# Fitting a nanobody to the helices of FliT

The nanobody in this tutorial covers a helical surface of FliT, a flagellar protein from Paenibacillus, where glutamines and charged residues lie beside hydrophobic side chains. Every structure and binding effect described here is a computed prediction, not a measurement.

Target sequence: MDELVSELEQRTQQALAELTTMDIEQLSSYMEQRGMLMQALINATEGASPRDKEKLKDRIQAIVSLDPIFLQKLTKFRDQARAQLTKIDNGKTQKNAYDNQYDGDSYFFDKKK

Starting nanobody: QVQLQESGGGLVQPGGSLRLSCAASGSISSYNQVGWYRQPPGKQREWVATIYKSGSTEYADSVKGRFAISRDNAKNTVYLQMNDLKPEDTAVYYCNAVTARGISWGQGTQVTVSS

The two are predicted to dock like this:
């Protein structure tokens, strides 16, 4: 349990160090690894003494308190990607309408969701 | 919005010591954590040490036993005492604060360990 907290701390603090230079793929991979470590920690706490849990409480709370920072940046990346896909889809929709006029068959999906 | 200013960097010989200071504009006792990070020449920024709101401290393996992070809540200042300095400790050292509103970085202070 203490080893899991230490690994989660090191990875979290290193991700903070790199956050300004991370791309969406790096951040997504980190968040996946973070989730796996958090689940392993949850499982390990089932067997831990109340005193051991209390010793780790402040460290775990500090790690969890960083979730909004990572999630906010991930959301910004995904919003930026969605905006770019909307621009591409709009161009693609105009192209597909043009191609459909000459090639016969096409599909349109509602993109407002 | 938190403002952070590092000081105390300089040139030191291997085996020497330096103390870095990070002065904060707000009350550091309310921050979730304050940490030191460093960027060696040509490398990515890496974590060095953290002090949590509770006062608990953690260190990267590379500095454990040589560096000590501490804080003075009355002066709103976090310190990094660096002992037994090695050439690989050469970097720009950054202070970072995490608050409920987000993260803030200082501008950095240069530490050079050279014989």
């Amino acid at each position: 349990m203490d080893e899991l907290v230490s690994e989660l701390e090191q990875r979290t603090q290193q991700a903070l160090a790199e956050l300004t230079t991370m791309d969406i793929e790096q951040l997504s991979s980190y968040m996946e690894q973070r989730g796996m470590l958090m689940q392993a920690l949850i499982n390990a706490t089932e067997g831990a003494s109340p005193r051991d849990k209390e010793k780790l409480k402040d460290r775990i709370q500090a790690i969890v308190s960083l979730d909004p920072i990572f999630l906010q940046k991930l959301t910004k990346f995904r919003d930026q990607a969605r905006a770019q896909l909307t621009k591409i889809d709009n161009g693609k929709t105009q192209k597909n309408a043009y191609d459909n006029q000459y090639d016969g068959d096409s599909y349109f999906f509602d993109k407002k969701k | 919005q938190v403002q952070l200013q590092e000081s105390g960097g300089g040139l030191v010989q291997p085996g020497g010591s330096l103390r870095l200071s990070c002065a904060a504009s707000g009350s550091i006792s309310s921050y979730n954590q304050v940490g030191w990070y460093r960027q060696p020449p040509g490398k990515q920024r890496e974590w060095v040490a953290t002090i949590y709101k509770s006062g608990s401290t953690e260190y990267a393996d590379s500095v454990k036993g040589r560096f000590a992070i501490s804080r003075d809540n009355a002066k709103n200042t976090v310190y990094l005492q660096m002992n037994d300095l090695k050439p690989e400790d050469t970097a720009v050292y950054y202070c970072n604060a995490v608050t409920a509103r987000g993260i803030s970085w200082g501008q950095g202070t240069q530490v050079t360990v050279s014989s």

Numbering is sequential along each chain, with no antibody scheme. Mutations are always in the nanobody, and each design is compared with the running best, initially the starting sequence.

## Asn32Leu + Val98Tyr

Problem: Asn32 in CDR1 grazes the target's Ser65, and Val98 in CDR3 rests against its Leu66. What do leucine and tyrosine do here?

Solution: The pair is predicted to be severely damaging. No reliable binding pose emerges. Tyrosine may be too bulky, but either mutation could be responsible.

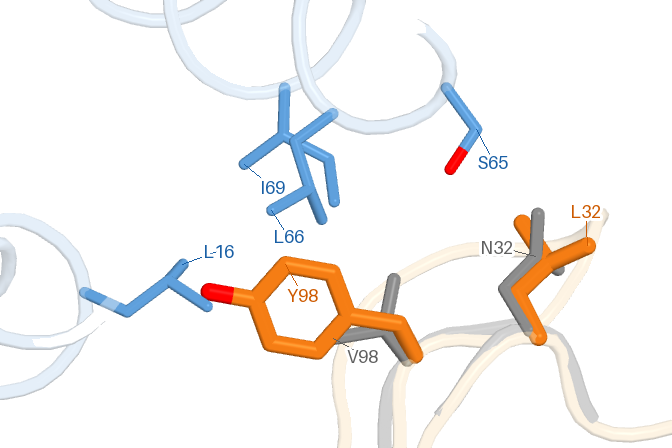
Asn32Leu + Val98Tyr laid onto the earlier pose near Ser65 and Leu66, with old side chains gray, new ones orange and target residues blue. Here and below, any dashes link polar atoms that lie close in one sampled model; the text counts only contacts that most of the models share.

## Gln33Tyr + Ser54Thr

Problem: Gln33 in CDR1 hydrogen-bonds to the target's Gln13, and Ser54 in CDR2 to its Asp58. Can other polar side chains stand in?

Solution: This design ranks far lower, and its placement is uncertain. Threonine keeps a hydroxyl, so the lost glutamine is the likelier cause, though unproven here.

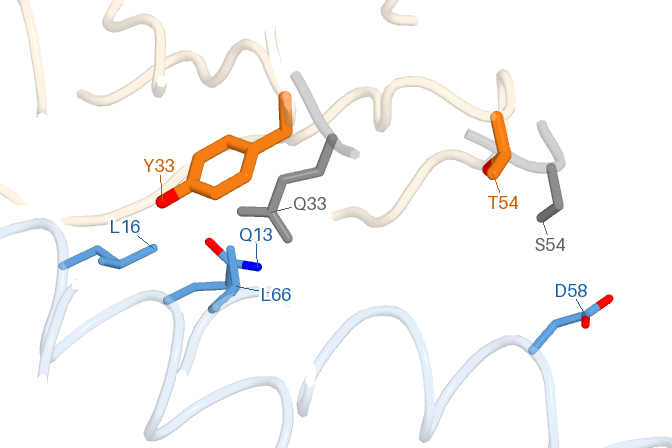
Gln33Tyr + Ser54Thr with the target's Gln13 and Asp58.

## Gln33Ser

Problem: Can serine take over Gln33's hydrogen bond to the target's Gln13?

Solution: Computed binding goes down sharply, leaving no dependable pose. This mutation suffices alone, probably because serine is too short to reach its partner.

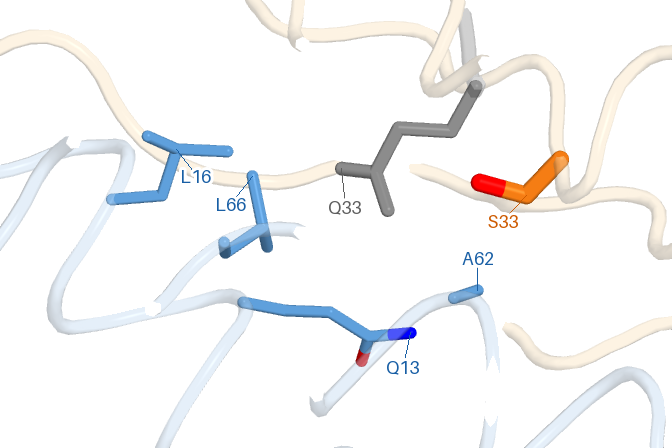
Gln33Ser beside the target's Gln13.

## Gly102Tyr

Problem: Gly102 in CDR3 has no lasting contact with the target. What does adding a ring do?

Solution: The nanobody is far less likely to bind, by the model, and finds no clear pose. Contacts do not explain this; the ring may crowd or reshape the loop.

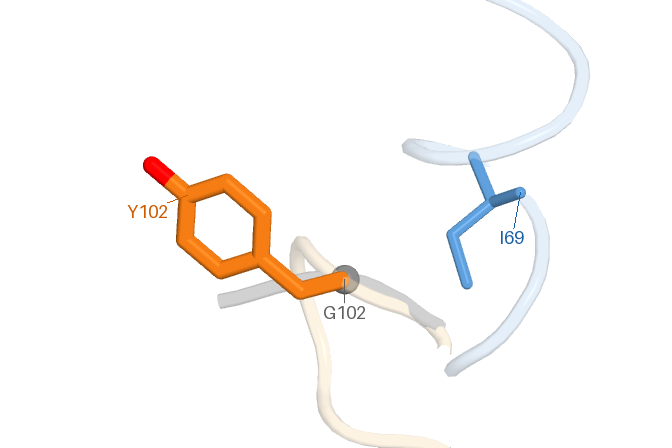
Gly102Tyr laid onto the earlier pose near the target's Ile69.

## Gln33Tyr + Ser54Asn

Problem: Gln33 and Ser54 bond to the target's Gln13 and Asp58. How does tyrosine at 33 fare alongside asparagine at 54?

Solution: The pair is predicted to destabilize the complex greatly, with no trustworthy pose. The lost glutamine is again a plausible cause.

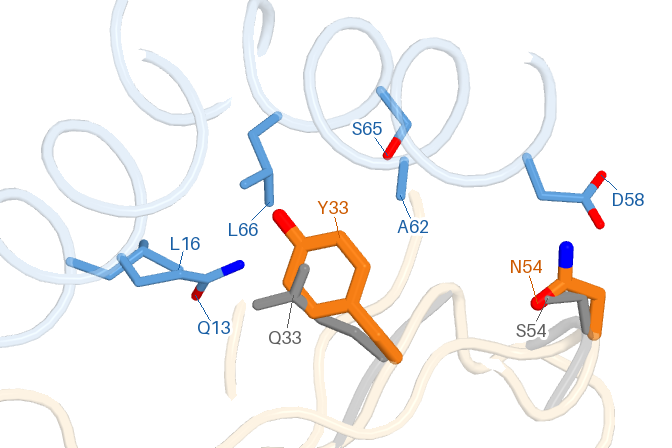
Gln33Tyr + Ser54Asn laid onto the earlier pose near Gln13 and Asp58.

## Gln33Ile + Thr50Glu

Problem: Gln33 bonds to the target's Gln13, which Thr50 in CDR2 only brushes. Do isoleucine and glutamate suit this spot?

Solution: The design ranks much lower and cannot be placed reliably. Isoleucine's side chain cannot hydrogen-bond, and glutamate may bury a charge; their effects are not separable.

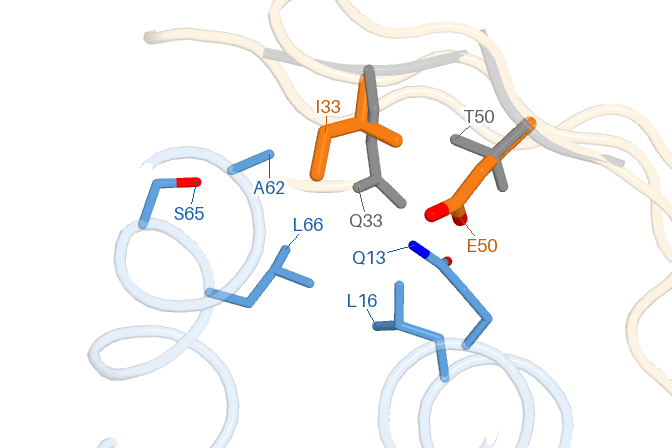
Gln33Ile + Thr50Glu laid onto the earlier pose around Gln13.

## Tyr52His + Val98Phe

Problem: Tyr52 in CDR2 hydrogen-bonds to the target's Glu9 and lies against Arg59 and Ala62, while Val98 meets its Leu66. What happens with histidine and phenylalanine?

Solution: Computed binding falls steeply, and the pose is unresolved. Histidine may not reach Glu9, or phenylalanine may crowd the interface.

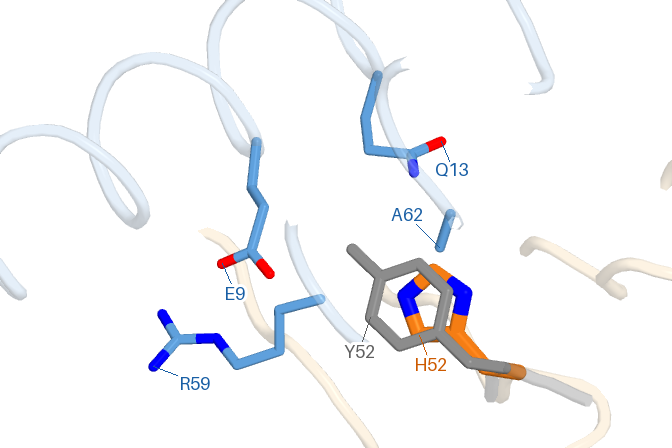
Tyr52His near the target's Glu9, Arg59 and Ala62.

## Ser54Thr + Ile103Arg

Problem: Ser54 bonds to the target's Asp58, and Ile103 in CDR3 sits against its Leu16 and Ile69. How do threonine and arginine compare?

Solution: They are predicted to be highly damaging, yielding no convincing pose. A charge among hydrophobic side chains is a likely cause, although threonine may contribute.

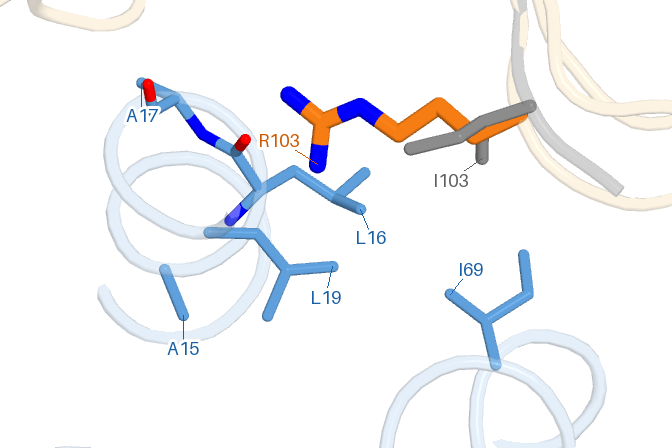
Ile103Arg laid onto the earlier pose near Leu16 and Ile69.

## Tyr52Arg + Arg101Lys

Problem: Tyr52 bonds to the target's Glu9, while Arg101 in CDR3 makes no persistent contact. What follows from arginine at 52 and lysine at 101?

Solution: The pair is predicted to be advantageous and becomes the running best. Arg52 forms a salt bridge with Glu9, and Thr50 now hydrogen-bonds to the target's Gln13, though the nanobody's Glu58 loses its salt bridge to Arg59. Lys101 stays out of contact, so the new charge pairing plausibly explains the gain, but it is not tested alone.

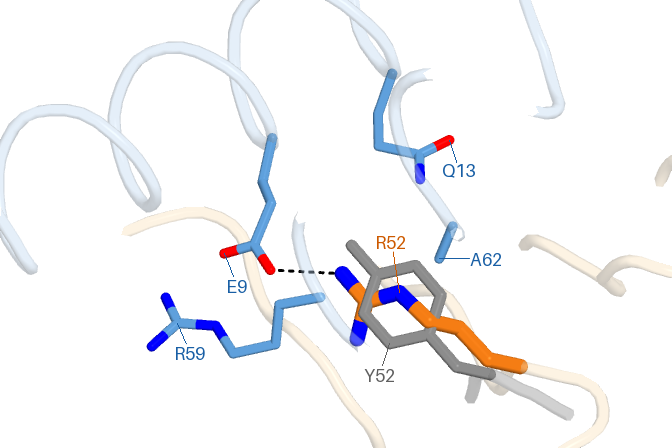
Tyr52Arg with the target's Glu9 and Arg59.

## Thr99Asn + Ile103Leu

Problem: In CDR3, Thr99 has no stable contact, and Ile103 now leans on the target's Leu16. What do asparagine and leucine change?

Solution: The design ranks higher, and both mutations carry forward. Leu103 reaches the target's Leu16 and Ile69, Asn99 skims Ile69, and the backbone of the nanobody's Ala100 bonds to Gln72. The loop may seat better, through either mutation or both.

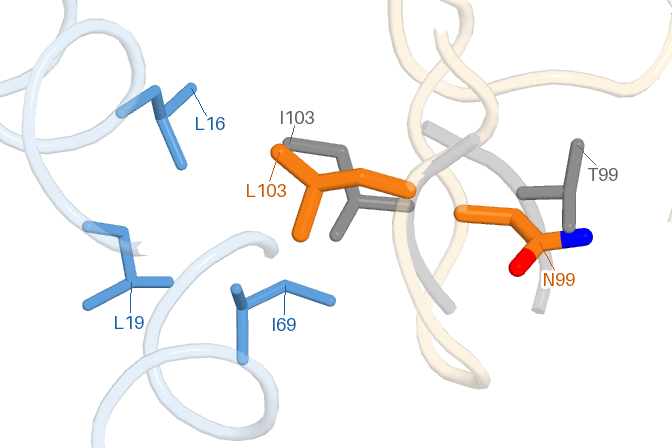
Thr99Asn + Ile103Leu near the target's Leu16 and Ile69.

## Glu58Leu

Problem: The nanobody's Glu58, in CDR2, lies close to the target's Glu9. What does leucine do in its place?

Solution: Computed binding goes up, making this the running best. Leu58 and Arg52 both settle against Glu9, although Arg52 also nears the target's positive Arg59. Removing repulsion between the glutamates probably accounts for the gain.

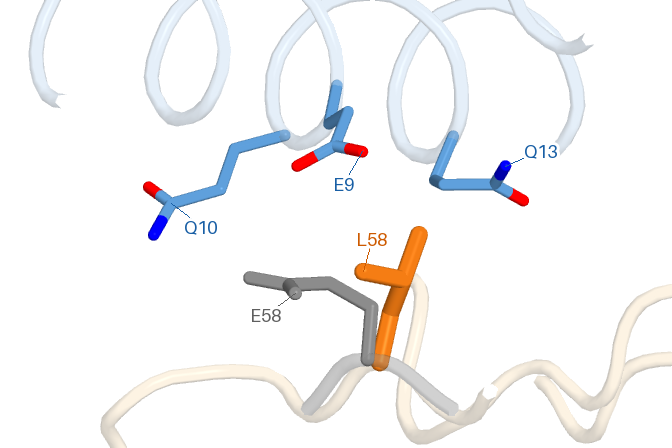
Glu58Leu beside the target's Glu9.

## Thr50Gln + Asn99Tyr

Problem: Thr50 bonds to and presses against the target's Gln13, while Asn99 grazes its Ile69. How do larger side chains fare?

Solution: The design is less likely to bind, by the model. Both new residues keep the old contacts, but the nanobody's Arg52 loses its packing against Glu9, and Ala100 its bond to Gln72. The added bulk may shift the loops.

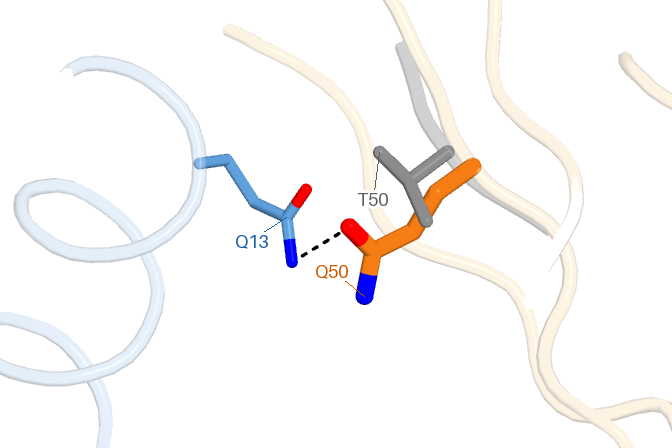
Thr50Gln beside the target's Gln13.

## Gly102Gln

Problem: Gly102 now lightly touches the target's Ile69 and Gln72. What does glutamine do here?

Solution: It is predicted to be tolerated, and the running best stands. Gln102 only brushes Ile69, and Ala100's bond to Gln72 disappears. Glycine is evidently dispensable in this design; the earlier tyrosine was both bulkier and tested in a different background.

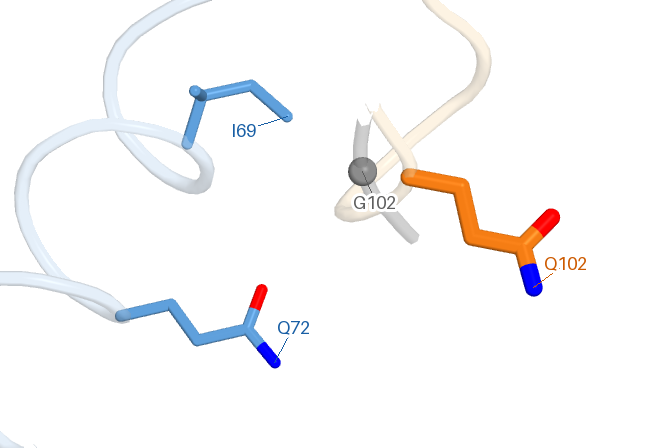
Gly102Gln near the target's Ile69 and Gln72.

## Asn99Gly + Gly102Ala

Problem: Asn99 and Gly102 both skim the target's Ile69. What happens with glycine and alanine?

Solution: Computed binding is about unchanged, so neither is kept. Both still graze Ile69. The nanobody's Asn32 and Ala100 lose their hydrogen bonds to Ser65 and Gln72, suggesting that these bonds are not essential.

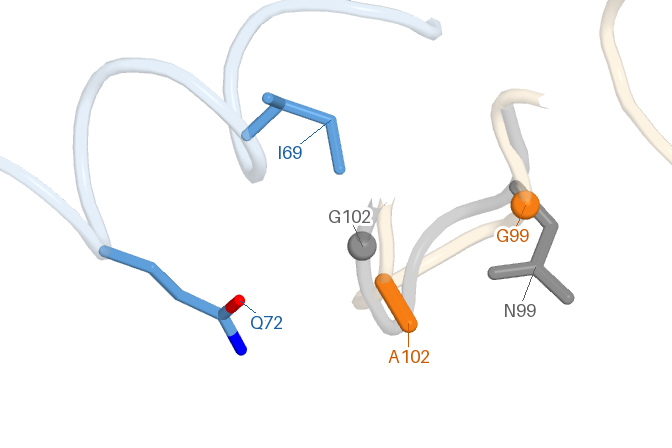
Asn99Gly + Gly102Ala near the target's Ile69 and Gln72.

## Leu103Met

Problem: In the running best, Leu103 rests on the target's Ile69. How does flexible methionine compare?

Solution: The design ranks about level, and leucine stays. Met103 touches the target's Leu16, Leu19 and Ile69. The patch seems to accept several hydrophobic shapes, and wider contact brings no predicted gain.

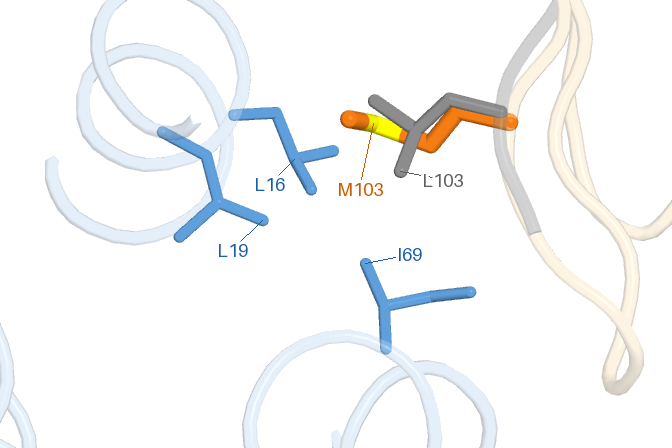
Leu103Met among the target's Leu16, Leu19 and Ile69.

## Val98Asp + Ala100Ser

Problem: Val98 now lies against the target's Ile69, and Ala100's backbone bonds to its Gln72. What do aspartate and serine bring?

Solution: They are predicted to destabilize the complex and are not kept. Asp98 sits against the target's Leu66 and Ile69, while Ser100 loses steady contact. A carboxylate on hydrophobic surface is probably costly, though serine may share responsibility.

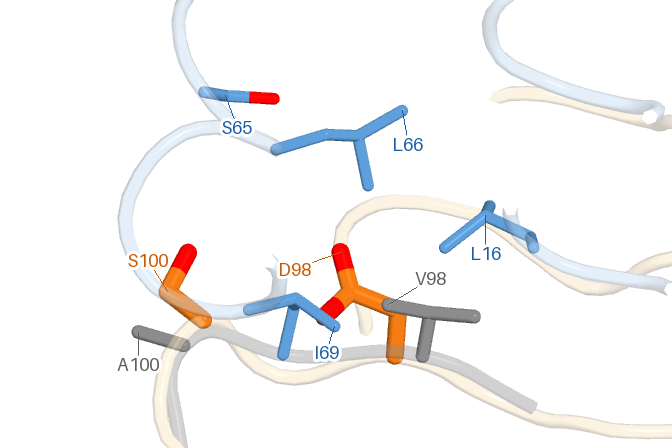
Val98Asp + Ala100Ser near the target's Leu66, Ile69 and Leu16.

## What this surface wants

The best design carries Tyr52Arg + Glu58Leu + Thr99Asn + Arg101Lys + Ile103Leu. It ranks far higher than the start, and its interface is predicted with confidence.

Final nanobody: QVQLQESGGGLVQPGGSLRLSCAASGSISSYNQVGWYRQPPGKQREWVATIRKSGSTLYADSVKGRFAISRDNAKNTVYLQMNDLKPEDTAVYYCNAVNAKGLSWGQGTQVTVSS

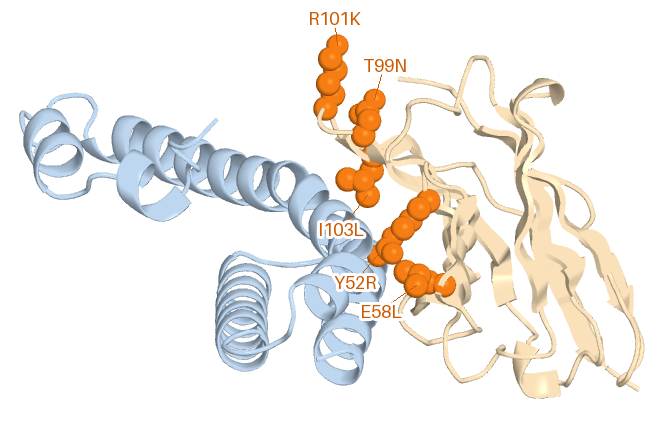
The final complex, with FliT pale blue, the nanobody pale orange and the changed side chains as orange spheres.

The predictions favor hydrogen-bond partners around the target's Gln13, supplied by the nanobody's Gln33, Tyr37 and Thr50. Glutamine at 33 is the clearest requirement, as every design replacing it ranks far lower. The framework residues Gln44, Arg45, Trp47 and Trp105 also contact this helix, between the target's Gln10 and Glu18, but their importance is untested.

Beside the target's Glu9, the predictions favor arginine at nanobody position 52 and uncharged leucine at 58, avoiding a second negative charge.

Against the target's Leu16, Leu66 and Ile69, they favor aliphatic side chains: valine at nanobody position 98, and leucine or methionine at 103. Charges at either position and rings at 98 appear best avoided, though each is tested only alongside another mutation. Positions 99 and 102 are predicted to be more forgiving, but every design with tyrosine at either ranks lower.